User: How does a binder grip a site crowded with positive charge, where arginines and a lysine lie among a few exposed hydrophobic side chains? The target is an excisionase family DNA binding protein from Actinomycetes, and the binder is a nanobody, numbered sequentially along its chain.

Target: MSGGMHEKRLYRIEEAAQLLGMGRTKTFAELKEGRLRSVRIGRVRLIPAEYIDEFVELLKREADSDGG

Starting nanobody: EVQLVESGGGLVQAGDSLRLSCTASGRIGFDKAVAWFRQAPGKEREFVSVIDLFDDDTDYADSVRGRFSISADSAKNTVYLQMNSLKPEDTAVYYCAVLNIEDIDNAPSPSVYEHWGQGTQVTVSS

A model of the two together, with the target as the first chain:
């Protein structure tokens, strides 16, 4: 939906996991490896929408490289 | 299910140090934080310290800040509480507990904790 100035910009980890179709363990592993990037606000770790997009793009590049 | 066991408590004099250990029966994941609470006779459990196992980031209650230090050794499934410059007011049963990292802003509230240890007694005489 392109009409929303109200699109969610920051996701909680569990929300990002649902959007990515990933389980909790895999999501935290990807965060720990730095492949899924995040930011901190105080002690809370959040995932900007842009970093979700970057992670998907990373996975796509890896799939193209592994196609060999 | 993870079981938590505290150890290292004892009777000491004011000004002494003690190190408490909280050992888990299984791996505590990167999605968790571990906290120490304490309960003096006739009082509610009060927050002491928390460590975020993802970043090893820490926080402390004001009453212990600068005197106590929390740390983790994930290889041993163990979280430590180093207690320096102990005072009689630190006398309590000390408990460790585990919470999901999503709840870290509510770390001082006992209600967000999934698992608790049985506690270890610390007594500080004057």
């Amino acid at each position: 939906m392109s009409g929303g100035m109200h699109e969610k910009r920051l996701y909680r980890i569990e929300e990002a996991a649902q959007l990515l179709g990933m389980g909790r363990t895999k999501t935290f592993a990807e965060l720990k490896e730095g492949r899924l990037r995040s930011v901190r606000i105080g002690r809370v770790r959040l995932i900007p929408a842009e970093y979700i997009d970057e992670f998907v793009e990373l996975l796509k590049r890896e799939a193209d490289s592994d196609g060999g | 299910e993870v079981q938590l066991v505290e150890s290292g408590g004892g009777l000491v004099q004011a000004g002494d140090s003690l190190r408490l250990s909280c050992t888990a029966s299984g791996r505590i994941g990167f999605d968790k934080a571990v906290a120490w609470f304490r309960q003096a006779p006739g009082k509610e459990r009060e927050f002491v310290s928390v460590i975020d196992l993802f970043d090893d980031d820490t926080d402390y209650a004001d009453s212990v800040r600068g005197r106590f230090s929390i740390s983790a050794d994930s290889a041993k499934n163990t979280v430590y509480l180093q207690m320096n410059s102990l005072k009689p007011e630190d006398t309590a049963v000390y408990y460790c507990a585990v919470l999901n990292i999503e709840d870290i802003d509510n770390a001082p509230s006992p209600s967000v904790y999934e698992h608790w240890g049985q506690g270890t007694q610390v007594t500080v005489s004057s």

Model: The target presents Arg24, Phe28, Leu31 and Lys32 on helices, Arg40, Val44 and Arg45 on strands, and Arg12 and Arg43 on loops. A binder has to repay the cost of stripping water from those charges while fitting the surface between them. All structures and binding effects here are computed, not measured, and may be mistaken.

User: The starting nanobody is our baseline. State whether E102R with D105F is favourable or unfavourable for binding.

Model: Unfavourable, by prediction. In the binder's CDR3, Glu102 forms a salt bridge with target Arg24, though it lies near the like-charged target Glu14, and Asp105 rests against target Val44. The variant cannot be placed reliably. Removing two acids and adding an arginine probably suits this positive surface poorly.

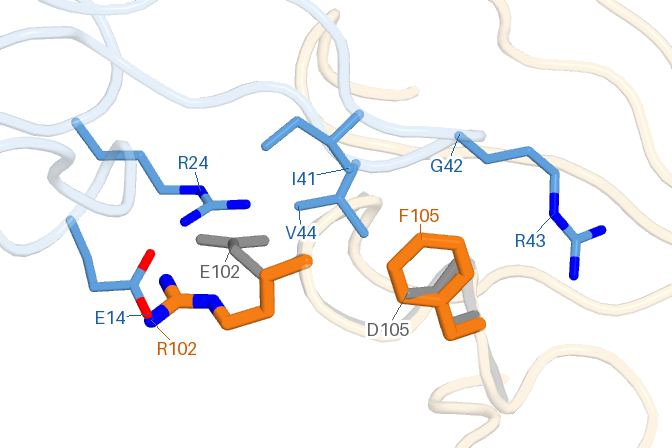
E102R and D105F overlaid on the earlier pose near target Glu14, Arg24, Arg43 and Val44, with old side chains gray, new ones orange and target residues blue. Throughout, dashed lines are the polar contacts of just the one model drawn; some don't hold up in repeat predictions, and the text doesn't count them.

User: So if I introduce E102A alone, does binding go down?

Model: Yes, it is predicted to drop, again without a dependable pose. Alanine removes both the repulsion from target Glu14 and the bridge to target Arg24, which suggests the attraction matters more. Glu102 stays.

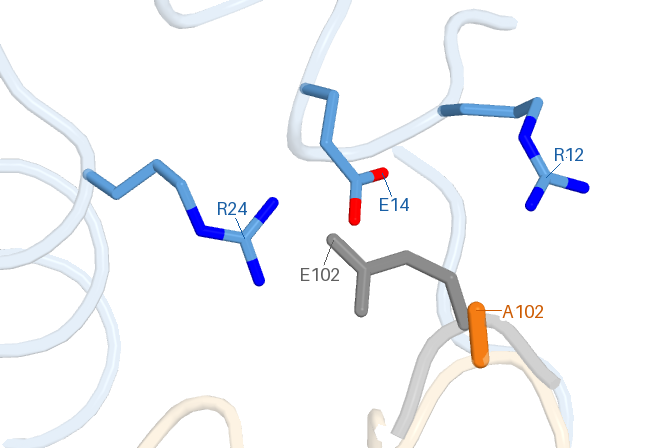
E102A near target Arg12, Glu14 and Arg24.

User: What happens to binding if we go with F54L?

Model: It improves in the model, making this the baseline. Binder Phe54, in CDR2, lies against target Phe28, Leu31, Lys32 and Arg45, with a backbone hydrogen bond to that lysine. Leucine keeps everything but Phe28. Meanwhile binder Asp52 gains salt bridges to target Arg40 and Arg45, and binder Asp57 nestles against Arg40. The smaller side chain may let this acidic loop settle differently.

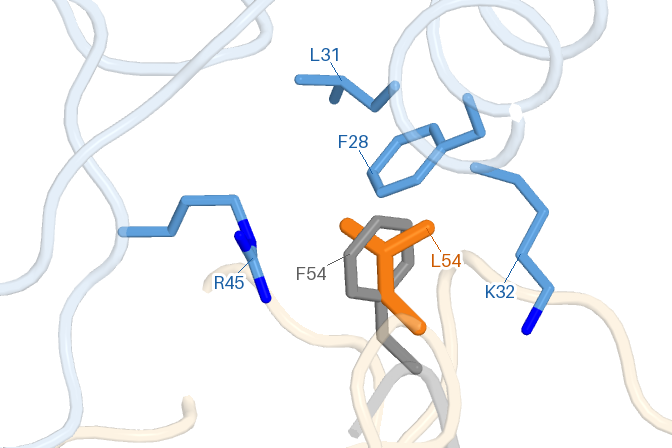
F54L beside target Phe28, Leu31, Lys32 and Arg45.

User: Is D31E with D59E a gain or a loss, in your view?

Model: Seemingly a loss, as computed, so the baseline stands. Binder Asp31, in CDR1, touches target Phe28 and pairs with target Arg24, while Asp59, in CDR2, pairs with target Arg43. Both replacements preserve charge, yet no trustworthy pose emerges. The extra length may be awkward at one position or both.

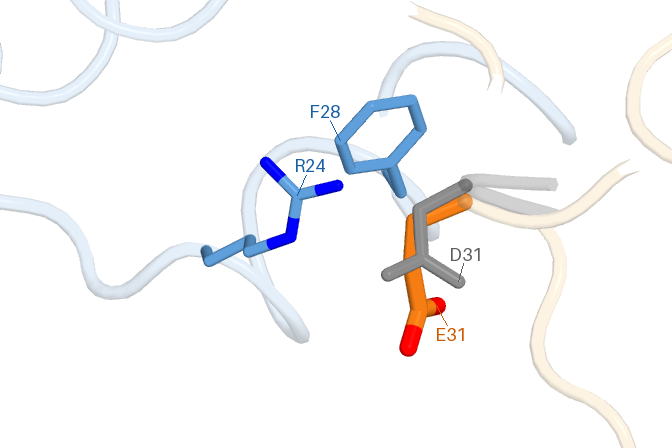
D31E near target Arg24 and Phe28.

User: Does F30M with D55P leave affinity intact?

Model: No, predicted affinity drops sharply, and the pair is discarded. Binder Phe30 leans on target Lys32, and Asp55 bridges target Arg40 and Arg45. The variant's placement is uncertain. Proline removes a charge and constrains the CDR2 backbone, a plausible cause, though methionine may contribute.

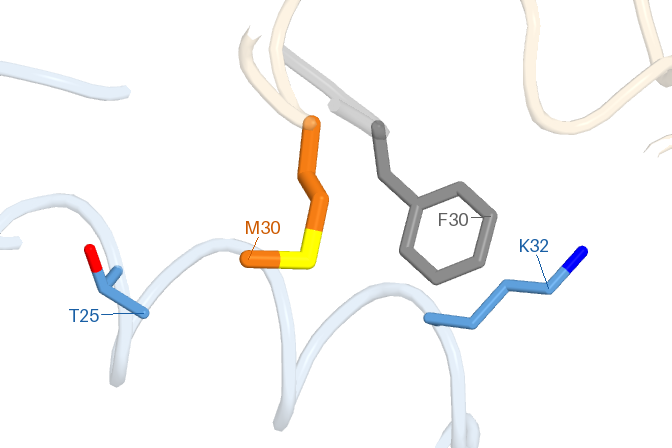
F30M overlaid on the earlier pose near target Thr25 and Lys32.

User: State whether D31L with L54Y is favourable or unfavourable.

Model: Strongly unfavourable in the prediction, with no credible pose, so neither is kept. Leucine cannot reproduce the salt bridge from binder Asp31 to target Arg24. Tyrosine brings bulk and a hydroxyl where binder Leu54 meets target Leu31, Lys32 and Arg45. Either could be responsible.

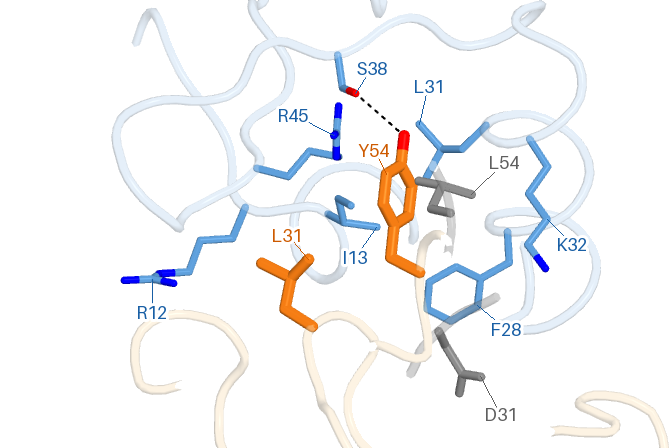
L54Y and D31L with target residues including Phe28, Leu31, Lys32 and Arg45.

User: If I introduce V50L and D105E, does binding go down?

Model: No, it is expected to go up, and both join the baseline. Binder Val50 only grazes target Arg43, and Leu50 makes no lasting contact. Binder Asp105 meets target Val44 and has a backbone hydrogen bond to Arg43; Glu105 keeps the valine contact and forms a salt bridge with target Arg12. That longer reach may explain the gain, despite binder Asp52 losing target Arg45, but neither replacement is tested alone.

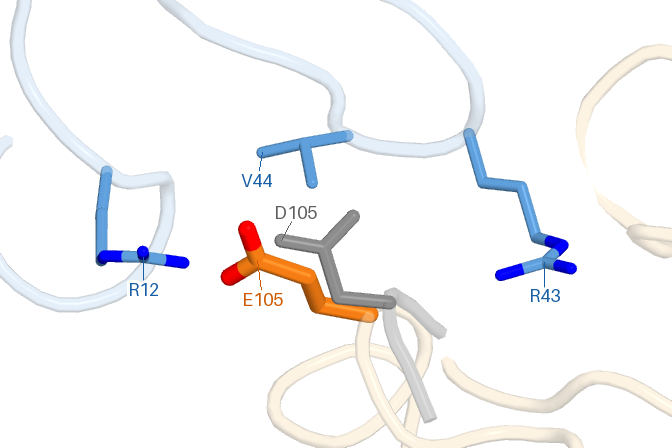
D105E near target Arg12, Arg43 and Val44.

User: What happens with S109D?

Model: Nothing really; predicted binding is roughly unchanged, and the baseline keeps serine. Neither residue at this CDR3 position engages the target steadily. Extra negative charge apparently does little without a partner.

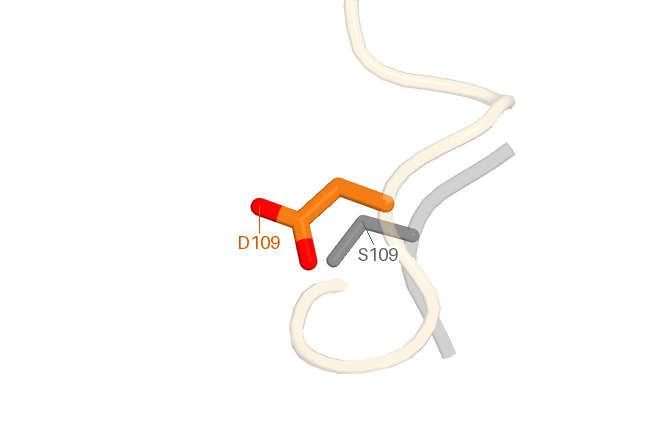
S109D, with no target residue close enough to draw.

User: Would you call F30T, L54F and D59E together a gain or a loss?

Model: A predicted loss, so none is adopted. Threonine gives up binder Phe30's contact with target Lys32. Phe54 has the same partners as Leu54, and Glu59 retains the bridge to target Arg43 while also lying against it. The lost CDR1 contact is the likeliest culprit, though not an isolated one.

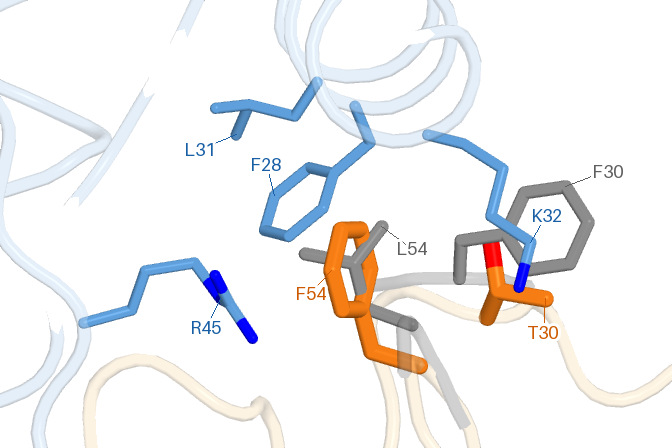
L54F and F30T near target Phe28, Leu31, Lys32 and Arg45.

User: Does D55S with D57V leave affinity intact?

Model: No, computed affinity falls steeply, and the baseline holds. Binder Asp55 pairs with target Arg40 and Arg45, and Asp57 with Arg40. Serine and valine cannot form salt bridges, and the model finds no convincing arrangement. These acids probably anchor CDR2 to the target's strands.

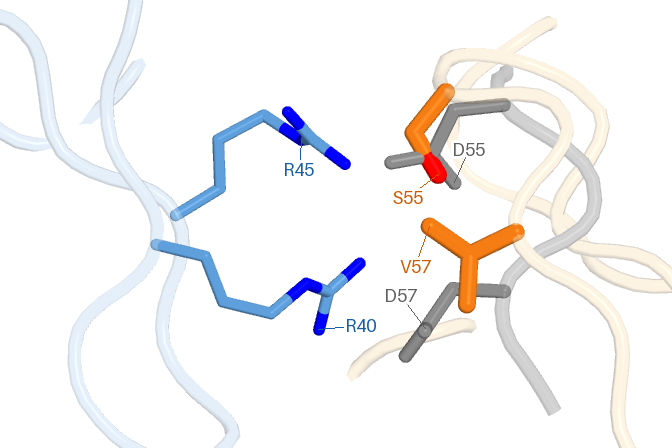
D55S and D57V near target Arg40 and Arg45.

User: State whether D55E is favourable or unfavourable.

Model: Unfavourable, according to the model, so Asp55 remains. Glutamate touches and pairs with target Arg45 but lets go of Arg40. Binder Leu53 gains a backbone hydrogen bond to target Lys32, while binder Ile104 loses target Val44. Charge alone seems insufficient, with the shorter aspartate better placed to serve both arginines.

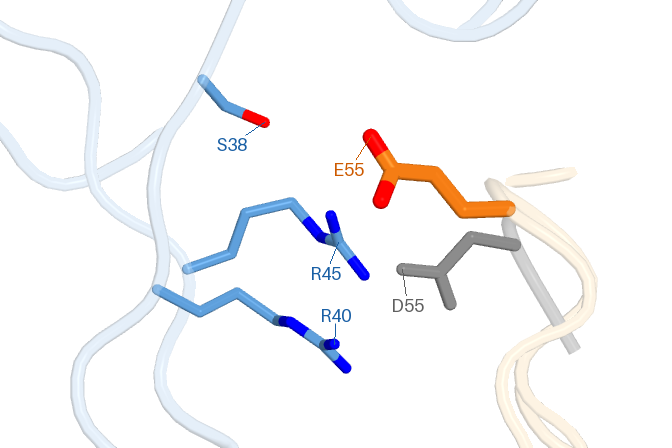
D55E near target Ser38, Arg40 and Arg45.

User: So if I introduce I101L and E114D, does binding go down?

Model: No, the prediction has it going up, giving a new baseline. In CDR3, Leu101 meets target Phe28 as Ile101 does, and position 114 has no stable contact with either acid. Binder Phe30 gains target Ala29, Asp52 recovers its bridge to target Arg45, and Glu102 now rests against target Glu14 without the earlier charge conflict. Leucine's shape may improve the fit, though the credit cannot be divided.

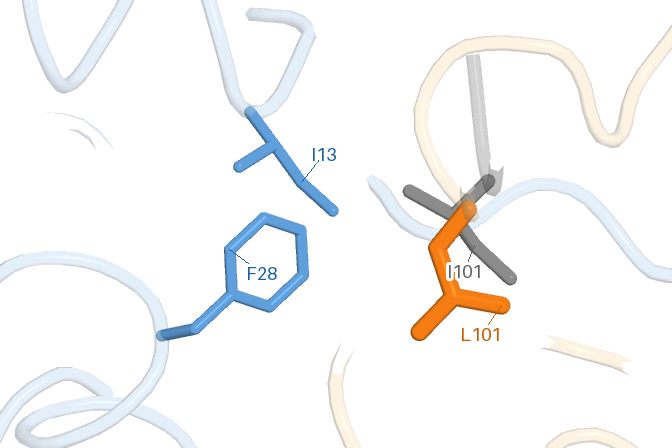
I101L beside target Ile13 and Phe28.

User: What happens to binding with N100V?

Model: It stays about level in the model, and Asn100 is retained. Asparagine and valine at this CDR3 position both just brush target Arg24. The binder's own Lys32 no longer sits close to that arginine, but easing this repulsion brings no evident benefit.

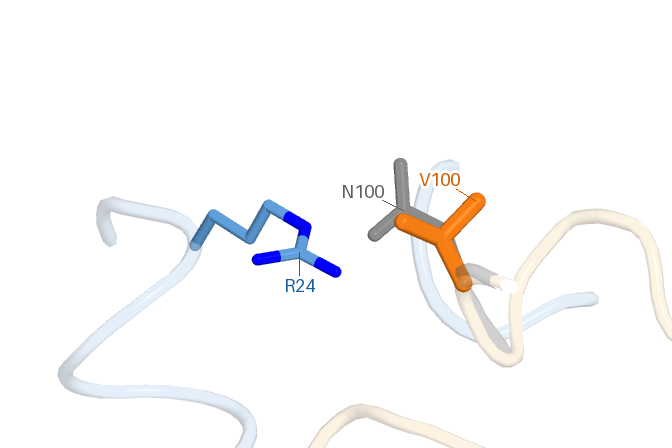
N100V near target Arg24.

User: Is L101Q a gain or a loss, in your view?

Model: A loss, as modelled, so leucine stays. Glutamine still touches target Phe28, but binder Phe30 loses target Phe28 and Ala29, and binder Glu102 loses target Glu14. A polar amide probably supports this hydrophobic cluster less well than leucine or isoleucine.

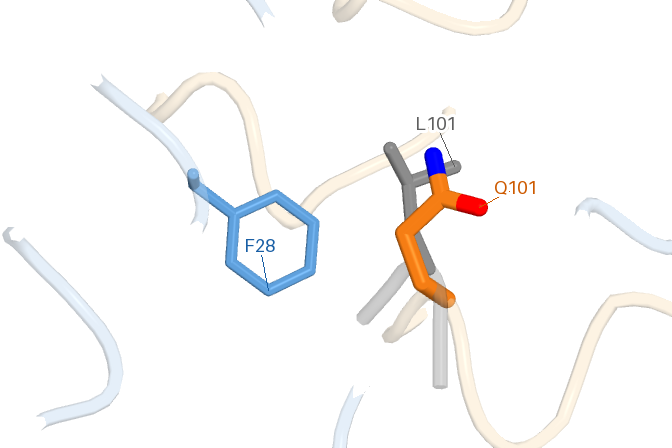
L101Q beside target Phe28.

User: Does combining L54F, N100R and P108E leave affinity intact?

Model: No, predicted affinity actually increases, and all three enter the baseline. Binder Phe54 adds target Phe28 to leucine's partners, and Glu102 gains a backbone hydrogen bond to target Arg12. Against that, binder Arg100 puts like charge near target Arg24, and Glu108 only skims target Arg43, which Pro108 lies against. Binder Phe30 also loses target Ala29, Asp52 its bridge to Arg45, and Glu105 a backbone bond to Arg43. These mixed contacts do not clearly explain the gain. Since F54L helps earlier, the preference at position 54 may depend on its surroundings.

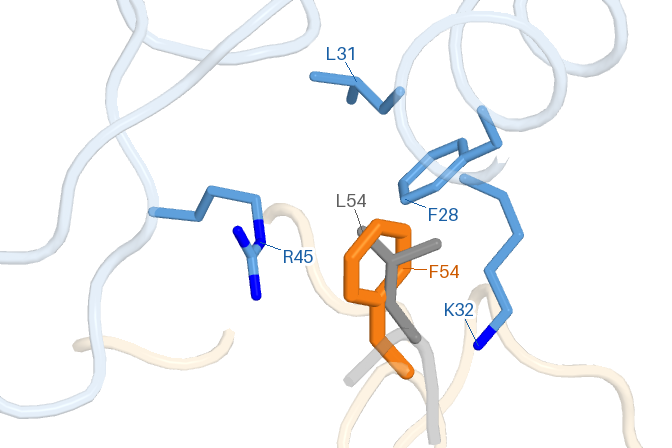
L54F beside target Phe28, Leu31, Lys32 and Arg45.

User: State whether D52F, F54L and D59R together are favourable or unfavourable.

Model: Very unfavourable by prediction, with no reliable pose, so the baseline is unchanged. Binder Asp52 has no steady partner here, but phenylalanine adds bulk to CDR2. Arg59 puts a positive charge where Asp59 pairs with target Arg43. Leucine at position 54 is tolerated earlier, so suspicion falls mainly on the other two.

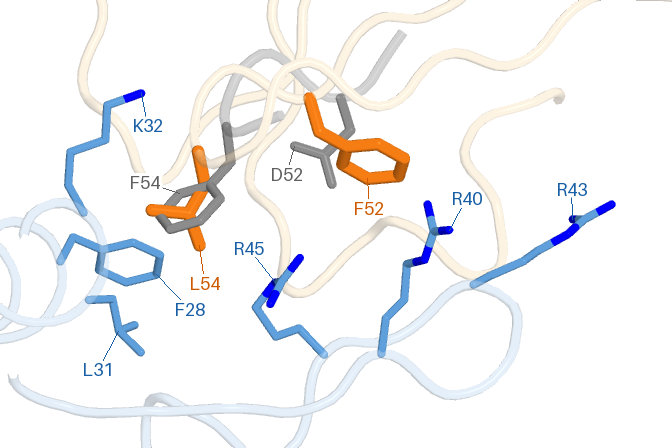
F54L and D52F near target Phe28, Leu31, Lys32, Arg40, Arg43 and Arg45.

User: If I introduce D52E and F54Q, does binding go down?

Model: Yes, it is predicted to drop heavily, and neither is kept. Glutamine replaces binder Phe54's ring against target Phe28, Leu31, Lys32 and Arg45, while glutamate lengthens the unpaired Asp52. Lost hydrophobic contact is a reasonable guess, but the pose is too uncertain to tell.

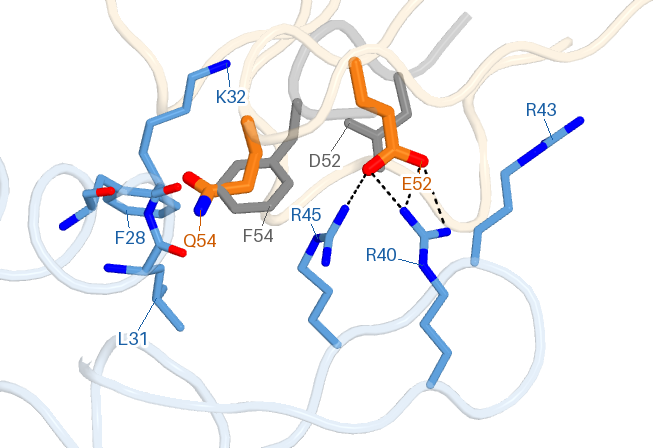
F54Q and D52E near target Phe28, Leu31, Lys32, Arg40, Arg43 and Arg45.

User: Which design comes out best across these rounds?

Model: The one carrying V50L, N100R, I101L, D105E, P108E and E114D, with position 54 back at phenylalanine. It is predicted to bind far better than the start, with a confidently modelled interface.

Final nanobody: EVQLVESGGGLVQAGDSLRLSCTASGRIGFDKAVAWFRQAPGKEREFVSLIDLFDDDTDYADSVRGRFSISADSAKNTVYLQMNSLKPEDTAVYYCAVLRLEDIENAESPSVYDHWGQGTQVTVSS

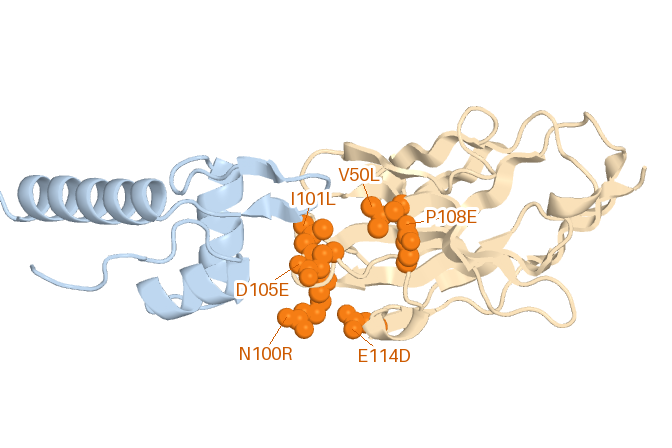
The final complex, with the target pale blue, the binder pale orange and side chains that differ from the start as orange spheres.

User: What does this target want from a binder?

Model: The predictions favor well-placed acids around a hydrophobic centre. Binder Asp31 and Glu102 pair with target Arg24, Asp55 with Arg40 and Arg45, Asp57 with Arg40, and Asp59 with Arg43. Length matters at position 55, where aspartate outperforms glutamate.

Around target Phe28, Leu31 and Lys32, they favor binder Phe30, leucine at 101, and phenylalanine or leucine at 54. Binder Ile104 and Glu105 cover target Val44, though Glu105's bridge to Arg12 is absent from the final model.

They argue against neutralizing or reversing the paired acids, or putting polar side chains into the hydrophobic centre, although much of that evidence comes from combined replacements. Positive charge is tolerated at binder position 100, on the margin, while an extra acid with no partner offers no predicted gain.